Antibody Fv design against a Clostridium celatum YARHG domain-containing protein

The binder covers a largely helical surface of this YARHG domain-containing protein, where hydrophobic side chains, loops and patches of acidic and basic residues lie close together. The structures and outcomes here are model predictions, so experiments might tell a different story.

Target sequence: MEEDNCNLIKALEFVRASANFYPPISSDFVFPNSNSVLLSSSDVSSLNNWELIIATNEIYARYGYRFSISELQDHFNSKSWYVNITNPSNDIVFSDIEDANLKTIVKEKDSRVKDALMHDLGK

Starting Fv: VH: QVQLQESGPGLVKPSETLSLTCTVSGGSVLSARLSWIRQPPGKGLEWIGYIYNGDITKYNPSLKSRVTISVDTAKNQFSLNLNSVTAADTAVYYCARGTSSHEEWLGTLEENVVWGQGTPVTVSS VL: DIVMTQSPLSLPVTPGEPASMSCRSSQSSLDKDLPSDLDWYLQKPGQSPQLLIYLDSKRASGVSDRFSGSGSGTNFTLKISRVEAEDVGVYYCMQDVVGLYTFGPGTKVDIK

Modelled complex:
Amino acid sequence: MEEDNCNLIKALEFVRASANFYPPISSDFVFPNSNSVLLSSSDVSSLNNWELIIATNEIYARYGYRFSISELQDHFNSKSWYVNITNPSNDIVFSDIEDANLKTIVKEKDSRVKDALMHDLGK
Amino acid sequence: QVQLQESGPGLVKPSETLSLTCTVSGGSVLSARLSWIRQPPGKGLEWIGYIYNGDITKYNPSLKSRVTISVDTAKNQFSLNLNSVTAADTAVYYCARGTSSHEEWLGTLEENVVWGQGTPVTVSS
Amino acid sequence: DIVMTQSPLSLPVTPGEPASMSCRSSQSSLDKDLPSDLDWYLQKPGQSPQLLIYLDSKRASGVSDRFSGSGSGTNFTLKISRVEAEDVGVYYCMQDVVGLYTFGPGTKVDIK
């Protein structure tokens, strides 16, 4: 499992680099309808890395998930719709649409992380 | 450690209803996708359907008119009812439990699926 | 209706050698906007199926790094870098299209 631990470290660096490199997202949502409308590959491929990360995690944030990564928690704390639940459950129940959208966004995000590992993070 | 065990009759008469139960231990029947899959003798796997969070169902379109999947949360079990069976429904029937975990930097990426041992069902007069 | 095909249906292998098999989905260009992902399962003789690969290319927990999945859209490949005797069984792909699951017919892997 050493490969998995190395990939997790690189993935975390990807999140932090993206949060620092790209502009803050001032809109309430990256995808306002990700809870009810299927996303396409072209919808997600047009996003920058930070928008992808927020698009994934806002599906969780709609359920009040409390984030441990400060860049994520700071983003969602800035949104008036976000209600932080002190004891979030990993038992969040997603609709089939939400589950499909999570997978669509995660596949695009994973592709970008893999590309970054092949070319060193940061360029 | 999550374990699944199928139970039910091994022989069912044509036109009757096949009823199977899967008992889950070491994990909840909620917040998971609880599936039934079958395998006719000498053939491949066929997905029957799943139930998620006790009430959200999805069924194989070819079987949908005959299938009901349900959950008993008090017993930590889920069940399959397949109506109006024929010899074509003879198969080994498997239950399976799928879960995902959240990773904030990657989203929902860690998937785990546990299968039961399977129970053979014969449809014969 | 989605039809999955797998090739070859029978794959004789030699231990220590690489092996490769493919899975193709009939999901047409008219369905190109529907999200989907592919899993791979192994059913060893006399056993229940076990998950090997999910989300097209991710290895399930406890699966040897000898297994790798690749592909996207309608064409997918499973590779074994060095076949071992314990790899014998039937390999099924399964496509998930927004909660509708379809299994392929399987590739039977046997020692030559």

H: and L: mark the binder's heavy and light chains, and residues without a prefix belong to the target. Numbering is sequential along each chain, not an antibody scheme. Each mutant is built from and compared with the current lead, at first the starting Fv.

1. The first mutant pairs H:H102Y with L:S29Y. The CDR-H3 histidine hydrogen-bonds to N57 and Y60 and rests against Y60 and Y65, while the CDR-L1 serine has no lasting contact. The pair ranks better and becomes the current lead. H:Y102 keeps a bond to N57 and lies against T56, N57 and Y60. Its larger ring probably explains the gain, since L:Y29 stays off the target.

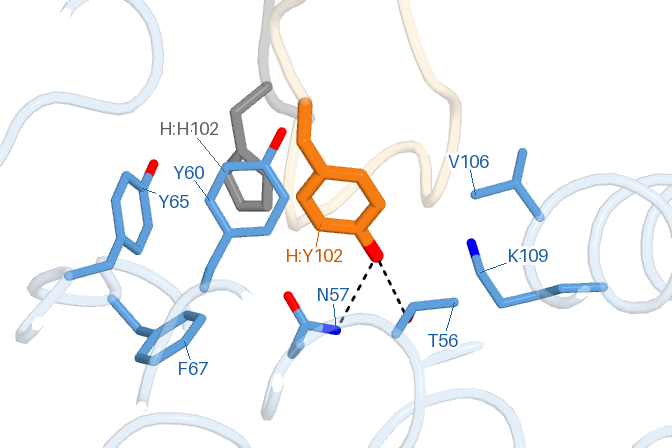
H:H102Y near T56, N57 and Y60, with the old side chain gray, the new one orange and target residues blue. Dashes in these pictures mark polar contacts in a single prediction; the text follows the consensus of the predictions, so the two can differ.

2. H:E104Y, L:P35D and L:V98K come together. The CDR-H3 glutamate hydrogen-bonds to Y65, S68 and the backbone of S68 and I69. L:P35 grazes T104, and L:V98 touches L38, D96 and A100. A large predicted loss follows, with no reliable binding mode. Removing the glutamate's bonds may be responsible, as may either new charge.

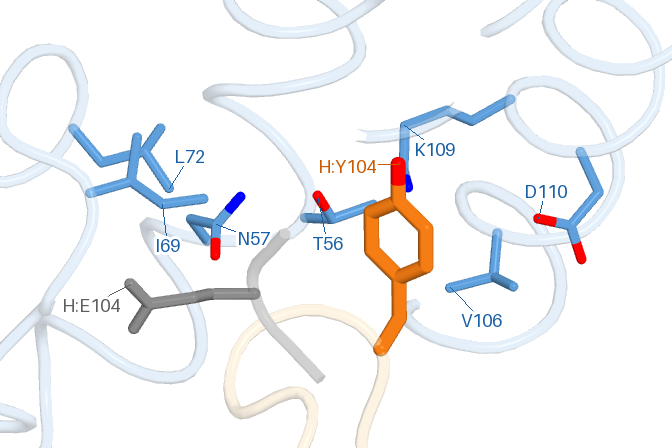
H:E104Y overlaid on the earlier design's pose, near I69 and L72.

3. H:Y102H restores histidine beside T56, N57 and Y60, while L:K58R replaces a CDR-L2 lysine paired with D110. This mutant ranks worse. Arginine keeps the salt bridge, but histidine shifts toward Y65 and leaves T56 and N57, making it the likelier cause.

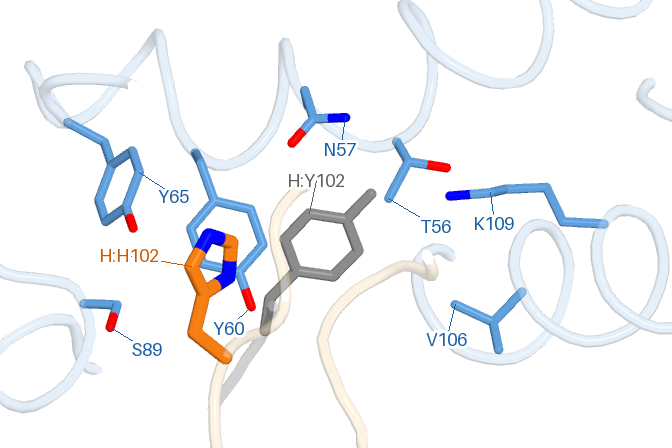
H:Y102H among T56, N57, Y60 and Y65.

4. The swaps are H:Y52M, H:S100A and H:G107R. In CDR-H2, the tyrosine contacts V93, S95 and the D96 backbone. In CDR-H3, the serine brushes S89 and D99, and the glycine's backbone bonds to K109. The result ranks far worse and cannot be placed with confidence. Losing the ring or bringing arginine near K109 could each contribute.

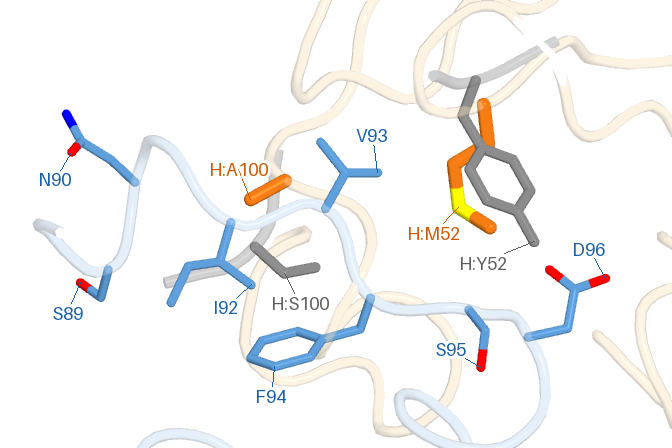
H:Y52M and H:S100A overlaid on the earlier design's pose, near S89, V93 and D96.

5. This mutant combines H:R33L, H:L109Y and L:D33Y. The CDR-H1 arginine binds D96 and the F94 backbone, H:L109 leans on K103, and L:D33 has no stable partner. The predicted loss is large, and no dependable pose emerges. Leucine cannot replace arginine's salt bridge, which is one plausible cause.

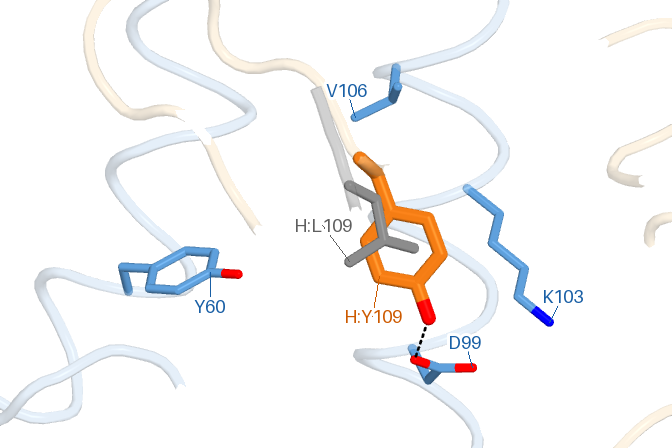
H:L109Y near Y60, K103 and V106.

6. H:Y102H returns, now with H:G107P, altering the ring against T56, N57 and Y60 and the glycine bonded to K109. The design ranks far worse, with its placement unresolved. Proline may restrict the loop in a way that compounds the histidine's weaker fit.

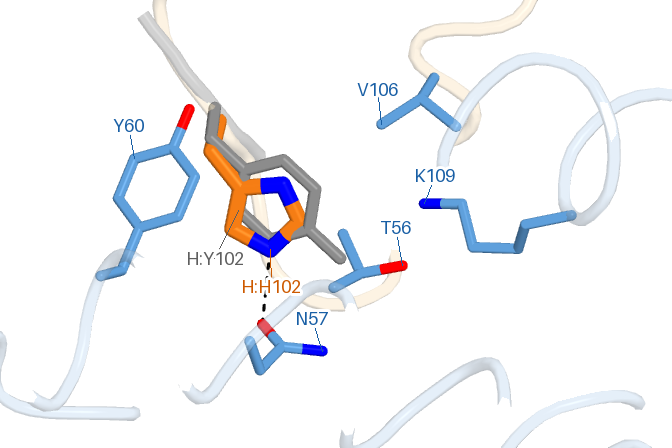
H:Y102H near T56, N57 and Y60.

7. H:G98Y, H:S100M and H:G107F enlarge small CDR-H3 residues. H:G98 has no regular contact, H:S100 skims S89 and D99, and H:G107 bonds to K109 through its backbone. They bring a predicted gain and join the current lead. H:Y98 hydrogen-bonds to K103, and H:M100 lies against it. H:F107 keeps the backbone bond and reaches V15, I53 and I69. Covering that hydrophobic patch probably helps, though the swaps are not tested separately.

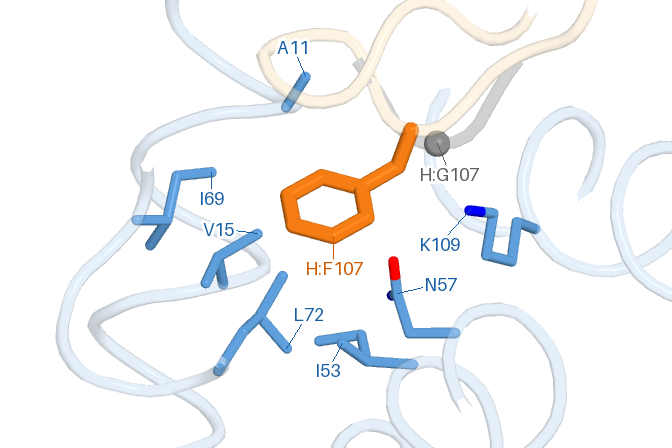
H:G107F among V15, I53, I69 and K109.

8. H:Y50T shortens a CDR-H2 residue that hydrogen-bonds to D96, and H:L109H replaces a leucine nestled against L102, K103 and V106. Together they rank far worse. Threonine falls short of the target, histidine only grazes Y60, and H:R33 loses its D96 salt bridge. Both a polar anchor and a hydrophobic fit appear to suffer.

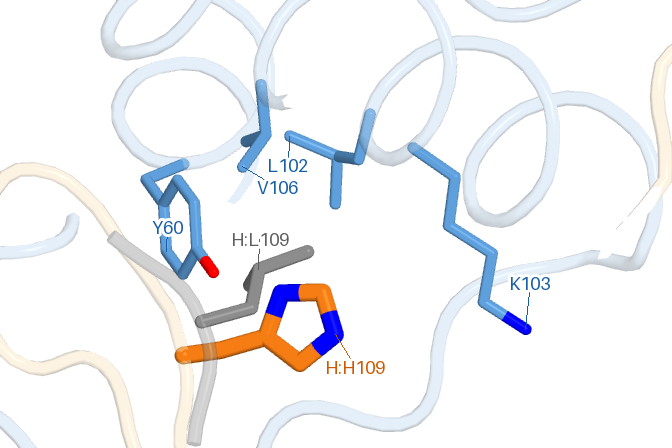
H:L109H near Y60, L102, K103 and V106.

9. H:N53S trims a CDR-H2 residue touching V93, and H:Y102F removes the hydroxyl from the tyrosine bonded to N57. The outcome is a large predicted loss. Serine hardly reaches V93, and phenylalanine sits against N57, Y60 and Y65 without the hydrogen bond. The hydroxyl may matter, but the serine could share the blame.

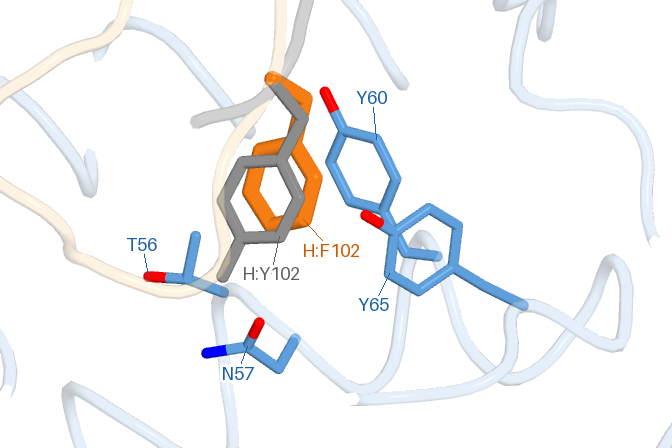
H:Y102F beside N57, Y60 and Y65.

10. H:Y102R changes the same tyrosine, alongside L:L55Y at a CDR-L2 leucine resting on K103. This pair ranks far worse. Arginine still bonds to N57 and touches Y60, while L:Y55 adds bonds to the K103 and K107 backbone. Elsewhere, H:R33 loses its salt bridge to D99. The new contacts do not explain the drop, though H:102 may need a ring as well as a polar tip.

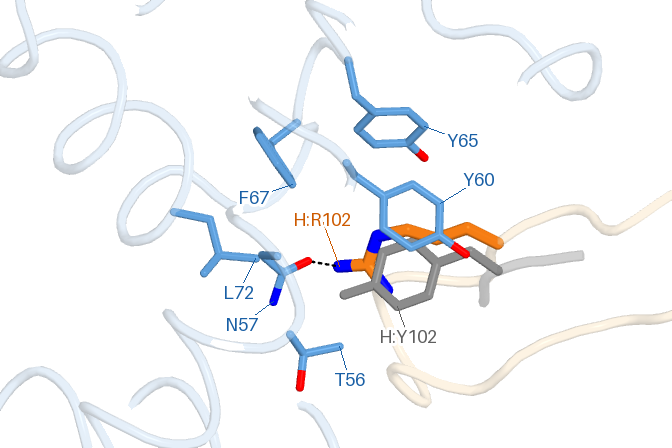
H:Y102R near T56, N57 and Y60.

11. H:Y50R replaces the tyrosine bonded to D96, and H:E111Y replaces a CDR-H3 glutamate that forms a salt bridge with K103. The mutant ranks better and takes over as the current lead. H:R50 forms a salt bridge with D96, while H:Y111 lies along K103 and hydrogen-bonds to it and D99. Both swaps make the binder less negative near these aspartates, which may account for the gain.

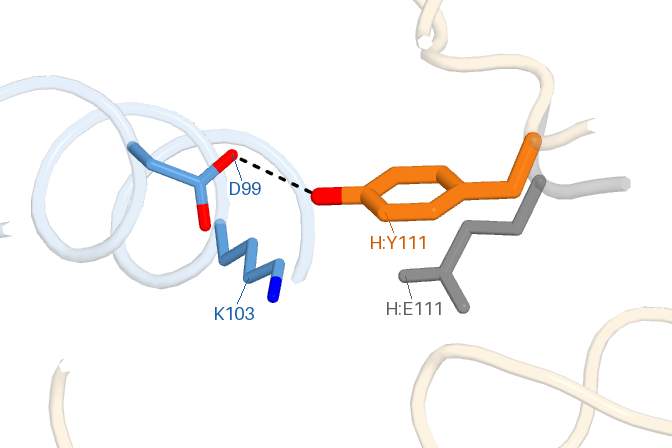
H:E111Y beside D99 and K103.

12. H:W105F and H:F107P shrink neighbouring CDR-H3 residues. The tryptophan covers L12, R16, S68 and I69, and the phenylalanine covers F14, V15, L52, I53, T56 and K109. A predicted loss results. H:F105 contacts L8, L12 and I69, while proline keeps only T56 and the backbone bond to K109. Less hydrophobic coverage is the likely cost.

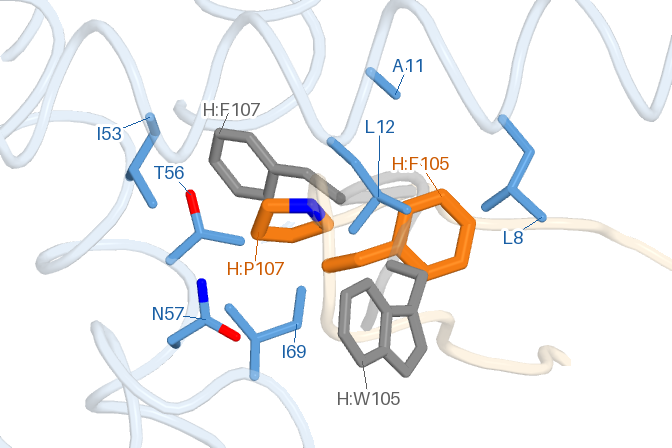
H:F107P and H:W105F near L12, I53, T56 and I69.

13. H:W105F recurs with H:Y52N and L:L34G. Besides the tryptophan's patch, these affect the tyrosine's hold on V93, S95 and D96 and a glancing contact with L38. The combination ranks worse. Asparagine only skims V93 and D96, H:F105 leaves L12 and R16 and reaches L8, and glycine brushes S41. The smaller side chains probably fill the interface less well.

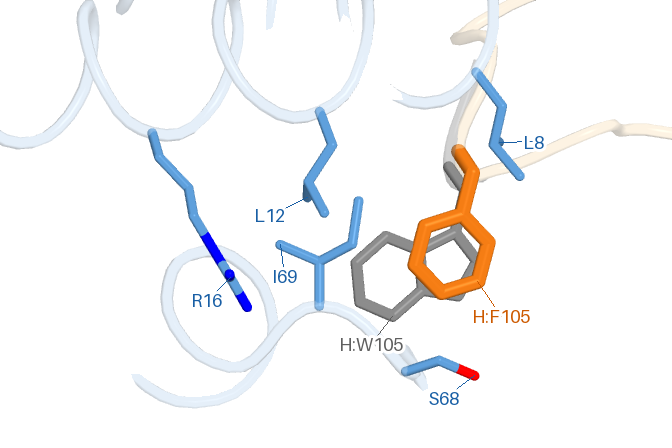
H:W105F among L8, L12, R16, S68 and I69.

14. Next come H:Y52L, H:M100Y and L:D37L. The old residues contact the V93, S95 and D96 stretch, F94, and K103 respectively, the last by a salt bridge. The prediction is a loss. H:Y100 gains D99 and K103, but H:Y111 loses both, suggesting competition for one site. H:L52 keeps only V93, and L:L37 touches K103 without pairing with its charge.

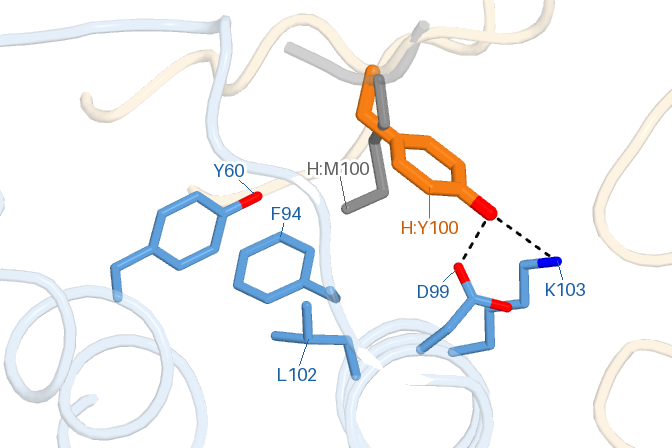
H:M100Y near F94, D99 and K103.

15. H:E104W replaces the glutamate bonded to Y65 and the backbone of S68 and I69, and L:P35K replaces a CDR-L1 proline touching L38. This ranks worse. Tryptophan rests on S68 and I69 without those bonds, H:Y102 loses packing against T56 and N57, and lysine bonds to S41. The loop probably suits a carboxylate better than a bulky ring.

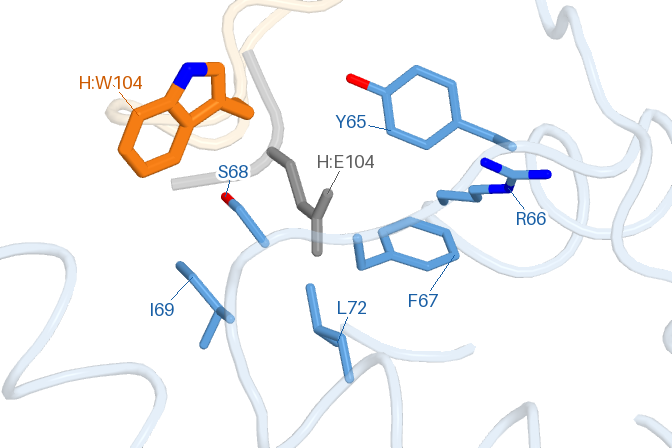
H:E104W beside Y65, F67, S68 and I69.

16. H:Y52H alters the ring against V93, S95 and D96, and L:K58Y alters the lysine paired with D110. The swaps give a predicted loss. Histidine retains only V93, and L:Y58 trades the salt bridge for a hydrogen bond and packing. Either change could be responsible.

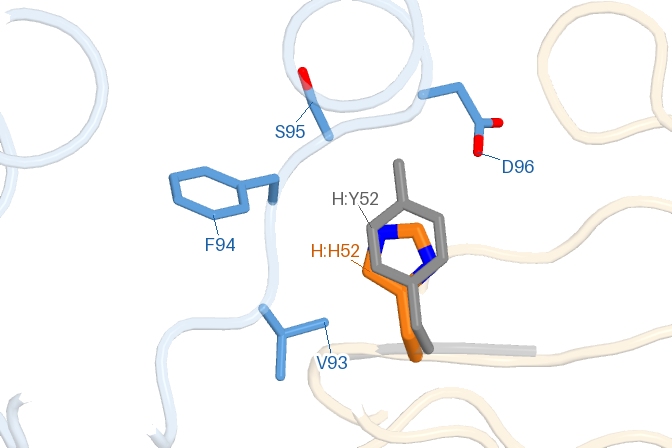
H:Y52H near V93, S95 and D96.

17. H:A32T and H:R33M sit in CDR-H1, where alanine grazes V93 and arginine binds D96 and the backbone of F94 and S95. The mutant ranks far worse. Neither new residue holds a contact, and H:Y52 lets go of D96. As in mutant 5, removing the arginine is the likeliest cause.

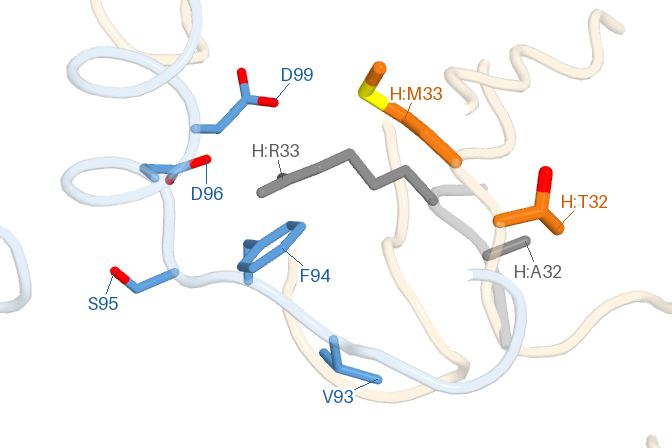
H:R33M and H:A32T near V93, F94, S95 and D96.

The best design overall is mutant 11, which carries H:Y50R, H:G98Y, H:S100M, H:H102Y, H:G107F, H:E111Y and L:S29Y. It ranks far better than the start, and its interface is predicted with confidence.

Final Fv: VH: QVQLQESGPGLVKPSETLSLTCTVSGGSVLSARLSWIRQPPGKGLEWIGRIYNGDITKYNPSLKSRVTISVDTAKNQFSLNLNSVTAADTAVYYCARYTMSYEEWLFTLEYNVVWGQGTPVTVSS VL: DIVMTQSPLSLPVTPGEPASMSCRSSQSYLDKDLPSDLDWYLQKPGQSPQLLIYLDSKRASGVSDRFSGSGSGTNFTLKISRVEAEDVGVYYCMQDVVGLYTFGPGTKVDIK

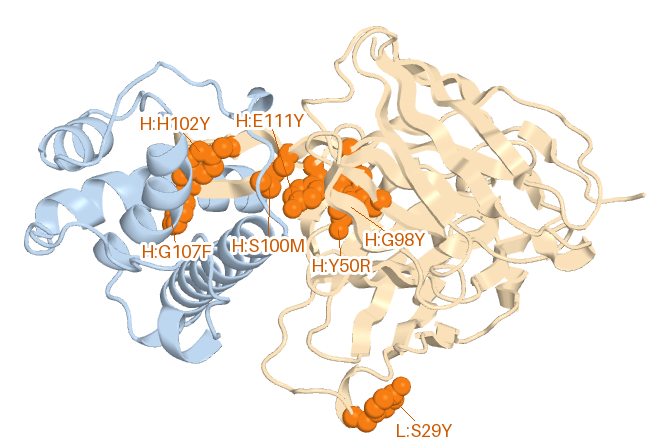
The final complex, with the target pale blue, the binder pale orange and side chains that differ from the start as orange spheres.

The predictions favor positive charge around D96, supplied by H:R33, H:R50 and H:K58, with tyrosine at H:52 against the adjoining loop. In CDR-H3, they favor tyrosine at H:102 for N57 and Y60, and glutamate at H:104 for Y65 and the S68 and I69 backbone. Large aromatics at H:105 and H:107 cover the hydrophobic surface around L12, V15, I53 and I69. Leucine at H:109 suits L102 and V106, and tyrosine at H:111 spans D99 and K103. The light chain supplies complementary charges, with L:D37 and L:D96 meeting K103, L:D56 meeting K107 and L:K58 meeting D110.

The predictions argue against neutralizing H:R33, shrinking the aromatics, putting a ring at H:104 or crowding H:Y111. Because every mutant combines swaps, these preferences are inferences, firmest where several mutants agree.